Editing a minibinder against a Salmonella cytoplasmic protein

A tryptophan on one of the target's helices marks this binding site, beside strands that mix acidic side chains with aromatic and other nonpolar ones. The target is a cytoplasmic protein from Salmonella, possibly a single domain of it, and the binder is a helical minibinder of 72 residues.

Target sequence: MEEVNSEFTIVVESDLDKYELIDFLSQGIPDIIKVNSLYLRYENTMITIERNYDWNPKLINVNDGWLYYKYELTVFSMENTSYEYQYELANKIMNALREAGYLAESIW

Starting binder: MALTKREKLEERKNEHMSKEKRELLKEFKKIIFAIGENMSPEQEAKIMELQDKYDKNDISPEEFKARIAEVA

Predicted structure:
Amino acid sequence: MEEVNSEFTIVVESDLDKYELIDFLSQGIPDIIKVNSLYLRYENTMITIERNYDWNPKLINVNDGWLYYKYELTVFSMENTSYEYQYELANKIMNALREAGYLAESIW
Amino acid sequence: MALTKREKLEERKNEHMSKEKRELLKEFKKIIFAIGENMSPEQEAKIMELQDKYDKNDISPEEFKARIAEVA
């Protein structure tokens, strides 16, 4: 599978609402900024948060329960970036989420 | 053969939104990104409304494409 537009997905189960999650990420991760109430930015990479229509808290612990987590973060770069760059950004986000106690998975 | 996590995610998304709709949403996101820090509260409200209507299939892909240009 070939990456298009240098993007990946992080799925998150959290009791925060969307705007609280945006604030959490911008406050907890260096160089990630809240651009407006709709999205975050890391350099020339956009991070949007969308509610998962299939959210089901009863299924978050089953096999592939990540399919049912409450939020999907789309991490989308507006320019070509290396896999190493993307991997390092993913780790920053995943570390912050997991250190706060949220279930999270990176989807490549 | 077993599906990767990416493949499972894409199958789920395709059940809710066609590939054509998802590509138009990507173009919309590029416009949102270009507005950036200069986004007015009025633009923000229009973007939220337009995306909500699109997610609910309350407007066609053709109408969505036309309405995207009005946001910027």

Nothing here is measured in the laboratory: structures and binding effects alike are computed predictions. Each mutant is made from and compared with the working design, the best so far, and its edits carry forward only if the modelled interface improves.

1. What do Arg6Gln, Lys13Arg and Phe33Trp do together? On binder helix 1, Arg6 contacts target Thr9, Ile107 and Trp108, and Lys13 pairs with target Glu72. On helix 2, Phe33 lies against target Tyr39, Arg41, Asn44, Met46 and Met78. The modelled interface improves greatly, and this mutant becomes the working design. Gln6 keeps only the Trp108 contact, Arg13 retains the salt bridge and adds a hydrogen bond to Thr9, and Trp33 also reaches target Thr45. The broader ring and extra hydrogen bond may both help, but no edit can be credited alone.

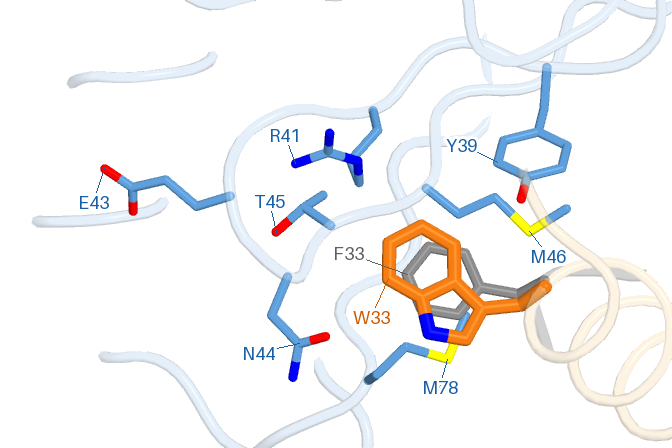
Phe33Trp, with the old side chain gray and the new one orange, among target residues in blue, including Tyr39, Thr45, Met46 and Met78. Here and below, any dashes link polar atoms that lie close in one sampled model; the text goes by what most predictions agree on, which may be fewer bonds.

2. How do His16Arg, Lys29Thr and Met39His fare? Binder His16 touches target Tyr53 and Asp54, Lys29 engages target Met46, Thr48 and Glu50, and loop residue Met39 rests on target Asn36 and Leu38. The modelled interface deteriorates sharply. Arg16 forms a salt bridge with Asp54, but Thr29 keeps only Met46 and His39 only Asn36. Lost polar bonds and packing probably outweigh the new pairing.

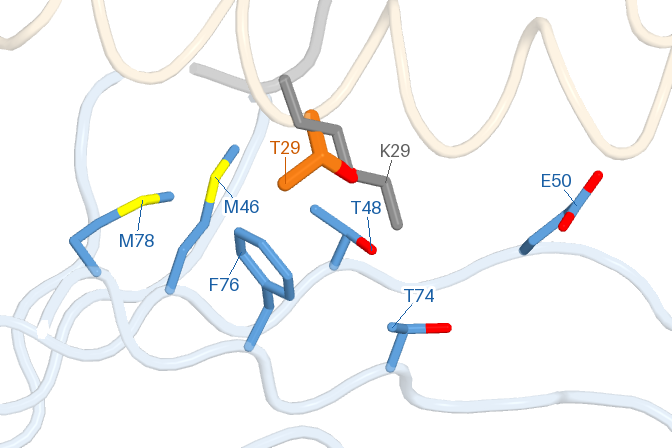
Lys29Thr beside target Met46, Thr48 and Glu50.

3. What follows from Arg12Tyr? This helix 1 arginine pairs with target Glu72 and hydrogen-bonds to target Asn52 and the Leu67 backbone. The modelled interface deteriorates. Tyrosine hydrogen-bonds to target Asn52 and Asp54 but loses the salt bridge and backbone bond, suggesting that this acidic patch prefers a flexible, positive side chain.

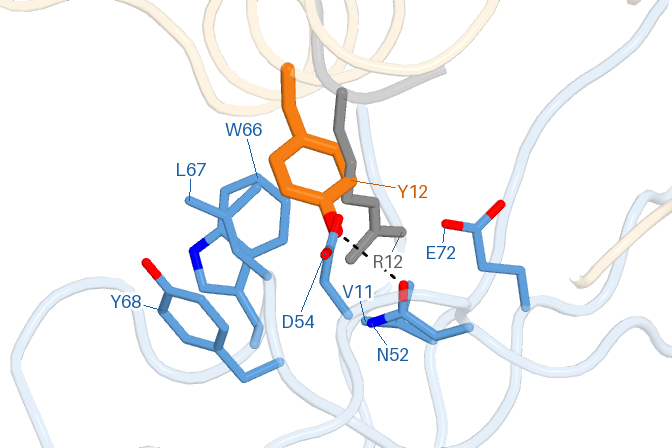
Arg12Tyr with target Asn52, Asp54, Leu67 and Glu72.

4. What about Lys8Phe, Leu9Asn and Glu37Asn? Binder Lys8 pairs with target Asp64, Leu9 nestles against target Thr9, Trp66 and Ile107, and loop residue Glu37 pairs with target Arg41. With these edits the modelled interface deteriorates. Phe8 lies on target Trp66 and Leu67, Asn9 keeps only Trp66, and Asn37 just grazes target Val35. Both lost salt bridges and the reduced nonpolar packing at position 9 could contribute.

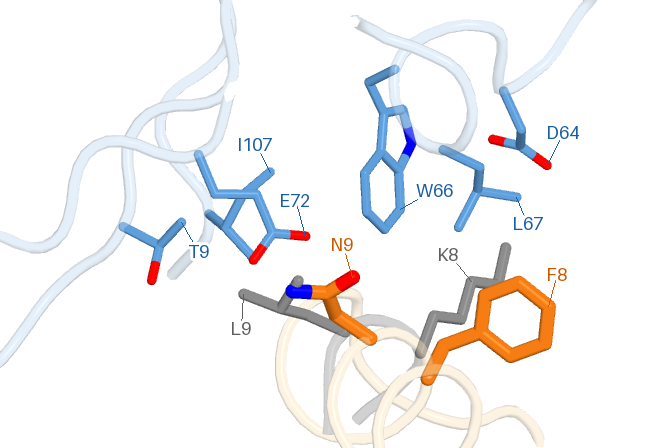
Leu9Asn and Lys8Phe near target Asp64, Trp66, Leu67 and Ile107.

5. What happens with Lys5Trp? Early in binder helix 1, the lysine lies across target Trp66 and Ile107 and pairs with target Glu105. The modelled interface deteriorates. Tryptophan touches all three but cannot form a salt bridge, so its bulk apparently fails to repay the lost charge.

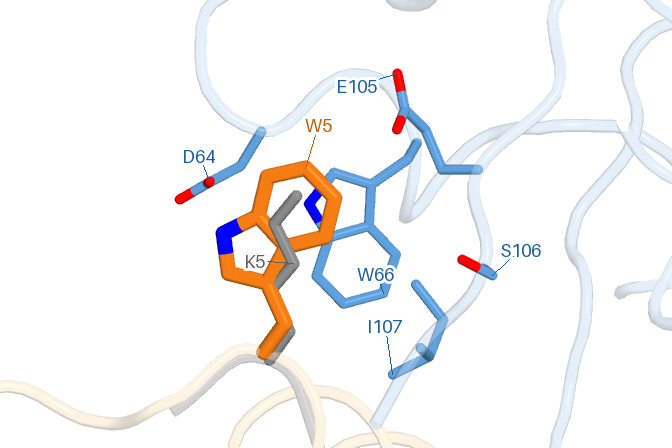
Lys5Trp against target Trp66, Glu105 and Ile107.

6. And Lys5Leu, which replaces the same lysine beside target Trp66, Glu105 and Ile107? Again the modelled interface deteriorates. Leucine preserves the nonpolar contacts and loses Glu105, which strengthens the inference that the charge pair matters.

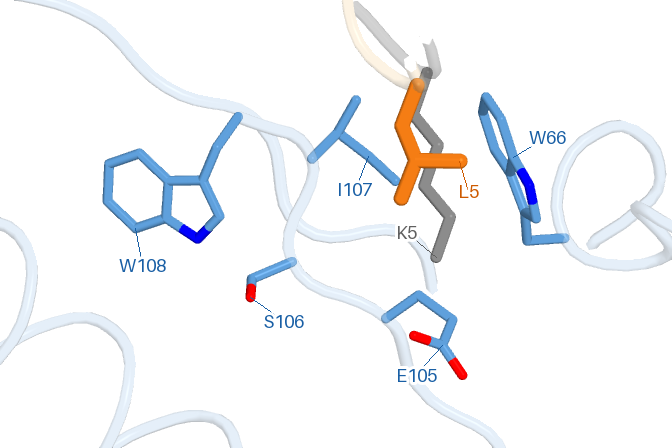
Lys5Leu alongside target Trp66, Glu105 and Ile107.

7. What does Asp55Glu do on helix 3, where the aspartate only brushes target Tyr53? The modelled interface improves, and the edit joins the working design. Glu55 has no lasting target contact. Elsewhere, binder Arg12 gains a salt bridge with target Asp54, and binder Glu15 no longer sits close to that like charge. The benefit may be indirect, since contacts at position 55 do not explain it.

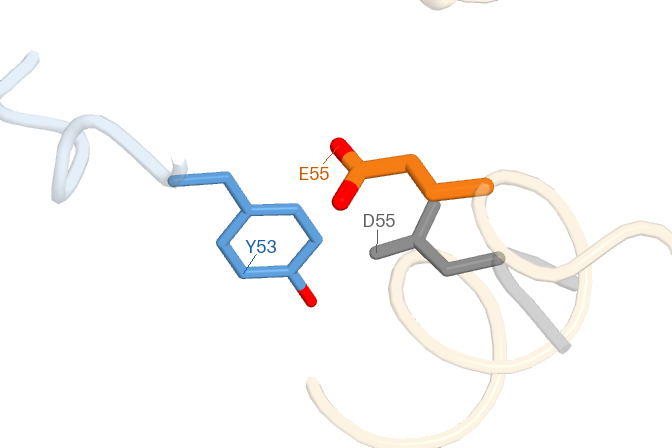
Asp55Glu with target Tyr53.

8. How does Arg12Leu compare? The arginine now pairs with target Asp54 and hydrogen-bonds to the backbone of target Leu67. This mutant's modelled interface deteriorates. Leucine touches both residues but makes neither bond, and binder Gln6 and Arg13 also lose contacts. As with tyrosine, packing seems a poor substitute for arginine's charged tip.

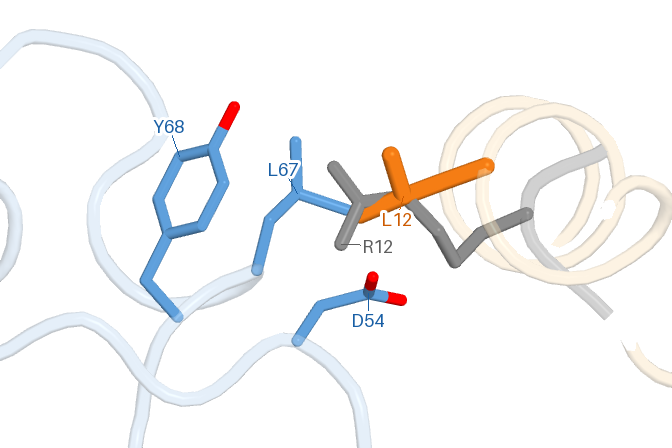
Arg12Leu near target Asp54, Leu67 and Tyr68.

9. What comes of Asp52Glu, at a helix 3 position with no stable target contact? The modelled interface is essentially unchanged, so Asp52 stays. Glutamate finds no partner either, and keeping the same charge probably disturbs little.

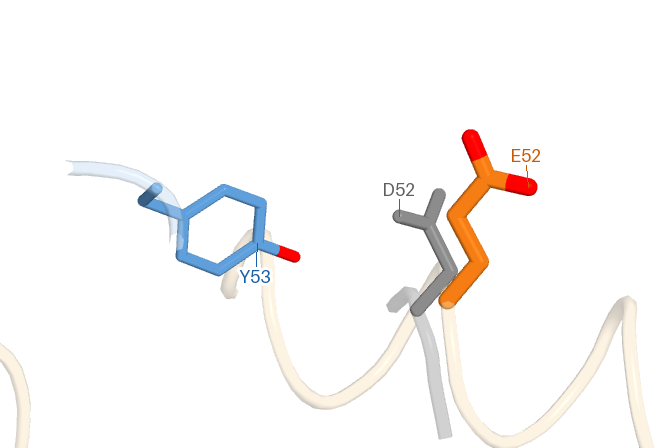
Asp52Glu with target Tyr53.

10. What is the effect of Glu37Pro, where the loop glutamate now only skims target Val35? The modelled interface holds about level, and the edit is not kept. Proline settles against Val35 and binder Met48 reaches target Tyr19, while binder Met39 and Glu44 lose some packing. These shifts may cancel.

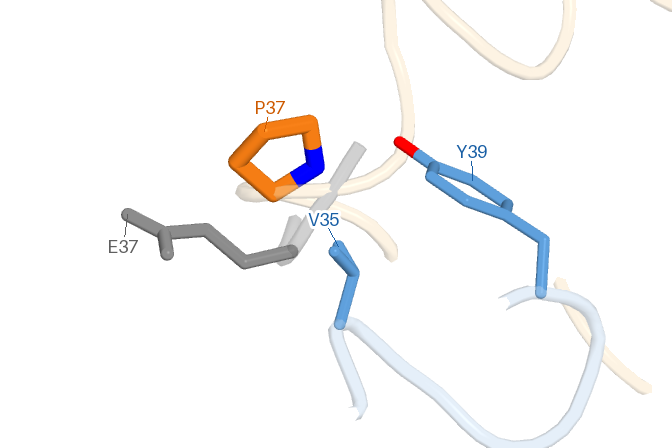
Glu37Pro beside target Val35 and Tyr39.

11. How does Gln6Leu turn out, given that the glutamine rests on target Trp108? There is little change in the modelled interface, and Gln6 remains. Leucine adds contact with target Ile107, perhaps offset by binder Arg12 losing its salt bridge to target Asp54.

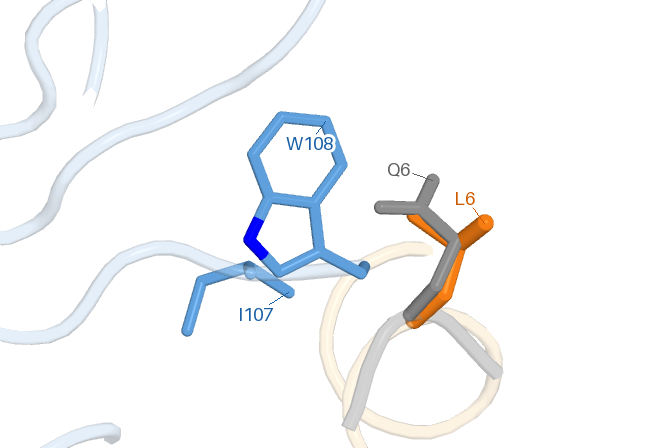
Gln6Leu against target Ile107 and Trp108.

12. What does Lys8Arg bring, where the lysine pairs with target Asp64 and leans on target Trp66? The modelled interface stays much the same, and Lys8 is retained. Arginine loses Trp66 but holds the salt bridge, suggesting that charge is the more important feature here.

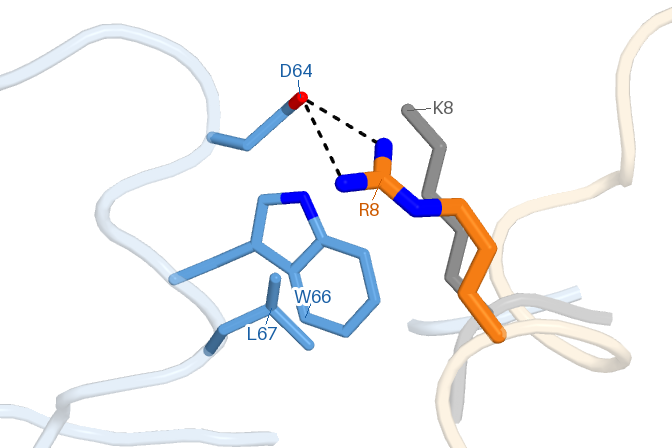
Lys8Arg near target Asp64 and Trp66.

13. What happens when helix 2 takes Lys26Ala, Glu27Asp and Lys30Val? Binder Lys26 pairs with target Glu7, Glu27 has no regular partner, and Lys30 engages target Glu3, Asn5 and Phe76. The modelled interface deteriorates severely. Ala26 and Asp27 make no lasting contact, and Val30 scarcely reaches Phe76. Removing positive charges opposite an acidic stretch is a likely cause, though the edits are not separated.

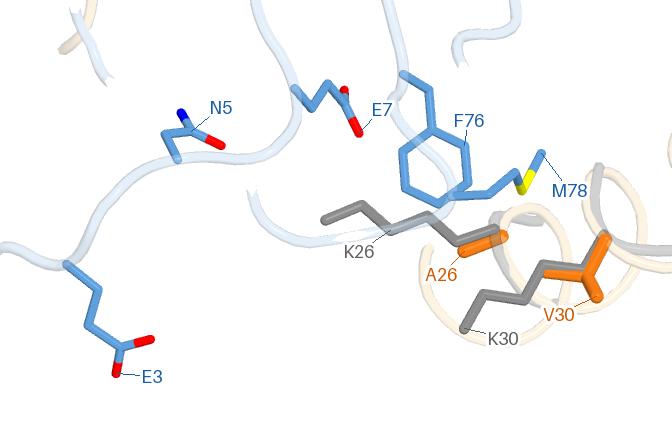
Lys30Val and Lys26Ala with target Glu3, Asn5, Glu7 and Phe76.

14. What about Gln6Val, at the glutamine lying on target Trp108? The modelled interface comes out about even, leaving the working design as it is. Valine, like leucine, touches target Ile107 as well as Trp108, so extra nonpolar contact here seems to count for little.

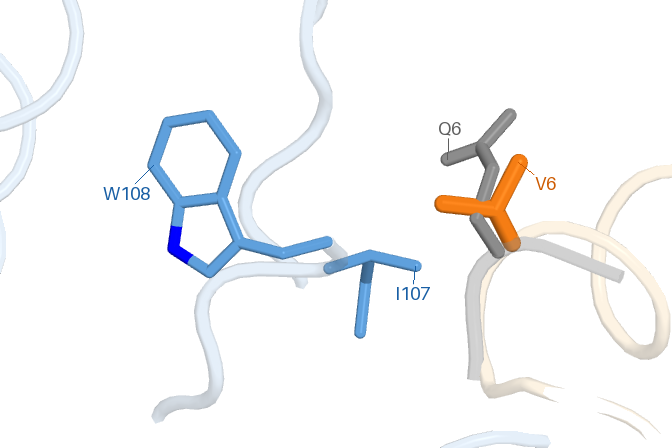
Gln6Val beside target Ile107 and Trp108.

15. What results from Glu27Arg, which reverses a helix 2 charge that has no persistent target contact? The modelled interface deteriorates. Arginine gains no partner, and neighbouring binder Lys26 loses its salt bridge with target Glu7. The added positive charge may unsettle that lysine, though the link is uncertain.

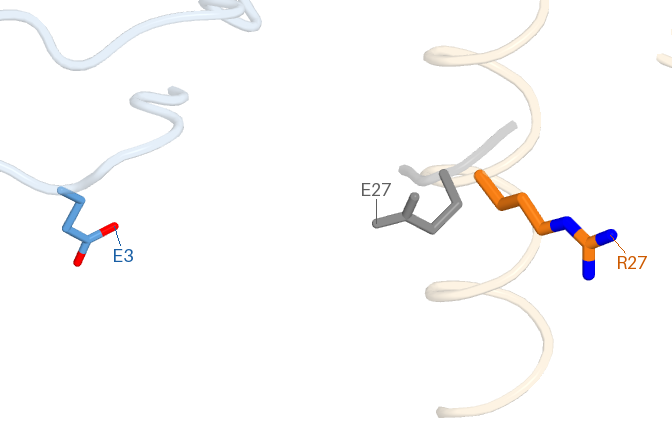
Glu27Arg with target Glu3.

16. How does Lys29His fare? The helix 2 lysine runs along target Met46, hydrogen-bonds to target Thr48 and pairs with target Glu50. A large deterioration of the modelled interface follows. Histidine keeps only Met46, as threonine does in mutant 2. Lysine's reach and charge both appear important for the polar partners.

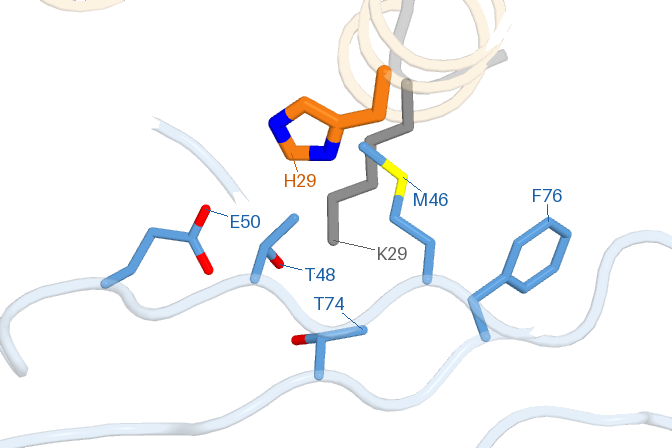
Lys29His near target Met46, Thr48 and Glu50.

17. What do Lys8Asn, Lys26Tyr and Lys30Ile do? These binder lysines pair with target Asp64, Glu7 and Glu3, respectively. The modelled interface deteriorates. Asn8 touches target Trp66, Tyr26 meets target Phe76, and Ile30 covers target Phe76 and Met78. The new packing probably falls short of replacing the salt bridges.

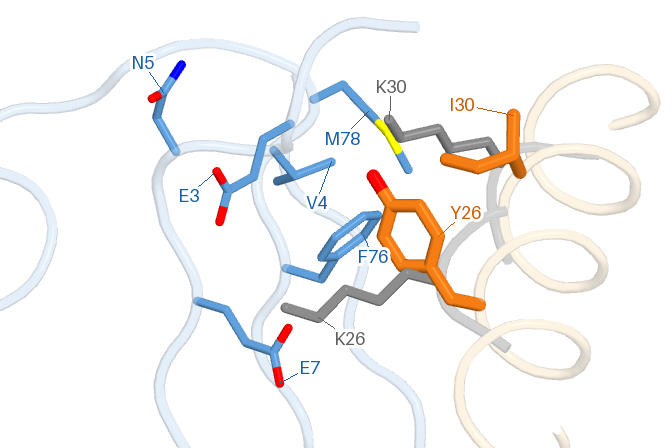
Lys30Ile and Lys26Tyr with target Glu3, Glu7, Phe76 and Met78.

18. Where do Gln6Arg, Ile32Leu and Trp33Phe lead? Binder Gln6 touches target Trp108, Ile32 sits on target Tyr39 and Met46, and Trp33 covers the patch around target Thr45. Here the modelled interface deteriorates. Arg6 keeps Trp108, Leu32 trades its packing for a backbone hydrogen bond to Tyr39, and Phe33 loses Thr45. Thinner packing on the strands is plausible as a cause, but no single edit can be blamed.

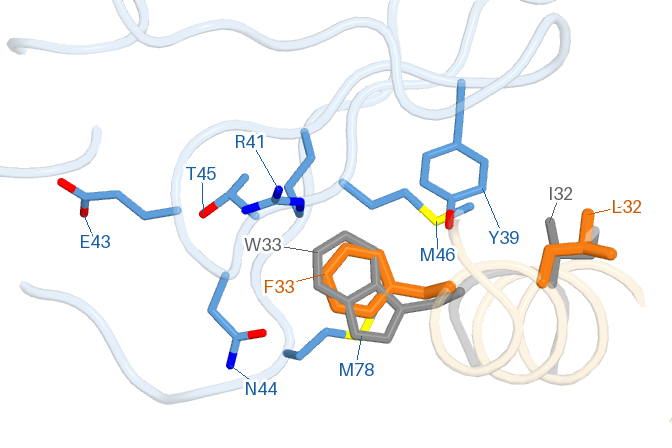
Trp33Phe and Ile32Leu among target Tyr39, Thr45, Met46 and Met78.

19. What does Gly36Val do in the binder loop, where the glycine backbone hydrogen-bonds to target Asn36? The modelled interface deteriorates greatly. Valine touches target Val35 and Tyr39, but the hydrogen bond disappears, binder Trp33 loses Tyr39, and binder Met39 loses Asn36. A branched side chain probably crowds the loop and displaces its neighbours.

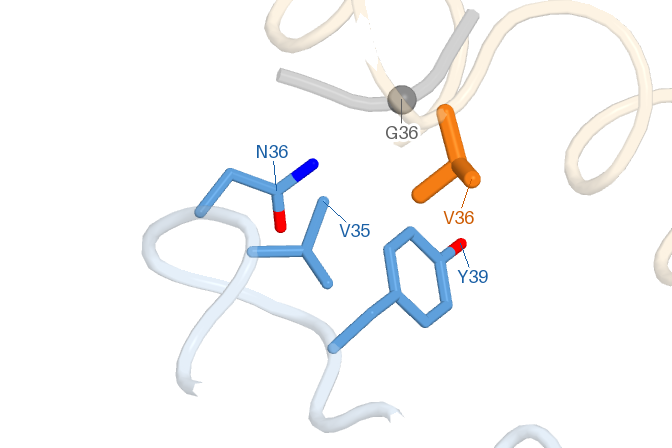
Gly36Val beside target Val35, Asn36 and Tyr39.

The best design overall is mutant 7, carrying Arg6Gln, Lys13Arg, Phe33Trp and Asp55Glu. Its modelled interface improves greatly on the starting one and is predicted with confidence.

Final binder: MALTKQEKLEERRNEHMSKEKRELLKEFKKIIWAIGENMSPEQEAKIMELQDKYEKNDISPEEFKARIAEVA

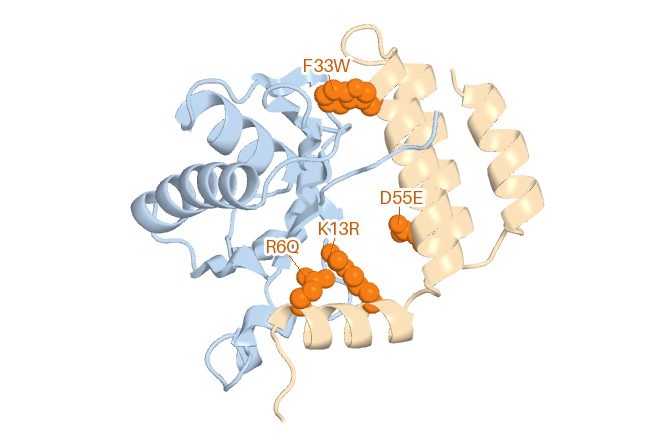
The whole final complex, with the target pale blue, the binder pale orange and side chains that differ from the start as orange spheres.

What does this target want from a binder? The predictions favor long, positive side chains facing its acidic residues: binder Lys5, Lys8, Arg12 and Arg13 opposite target Glu105, Asp64, Asp54 and Glu72, and binder Lys26, Lys29 and Lys30 opposite target Glu7, Glu50 and Glu3. Single edits support this most directly at positions 5, 12 and especially 29, while position 8 accepts arginine too.

The favored design also supplies nonpolar packing, with binder Leu9 on target Trp66 and Ile107, binder Ile32 and Trp33 on target Tyr39 and Met46, and binder Met39, Ile47 and Met48 around target Leu38. In the binder, glycine is preferred at 36 and, for unclear reasons, glutamate at 55, whereas positions 6, 37 and 52 tolerate the single edits tried. The predictions argue against crowding position 36, placing arginine at 27, or giving up a charged anchor on the first two helices for more nonpolar contact.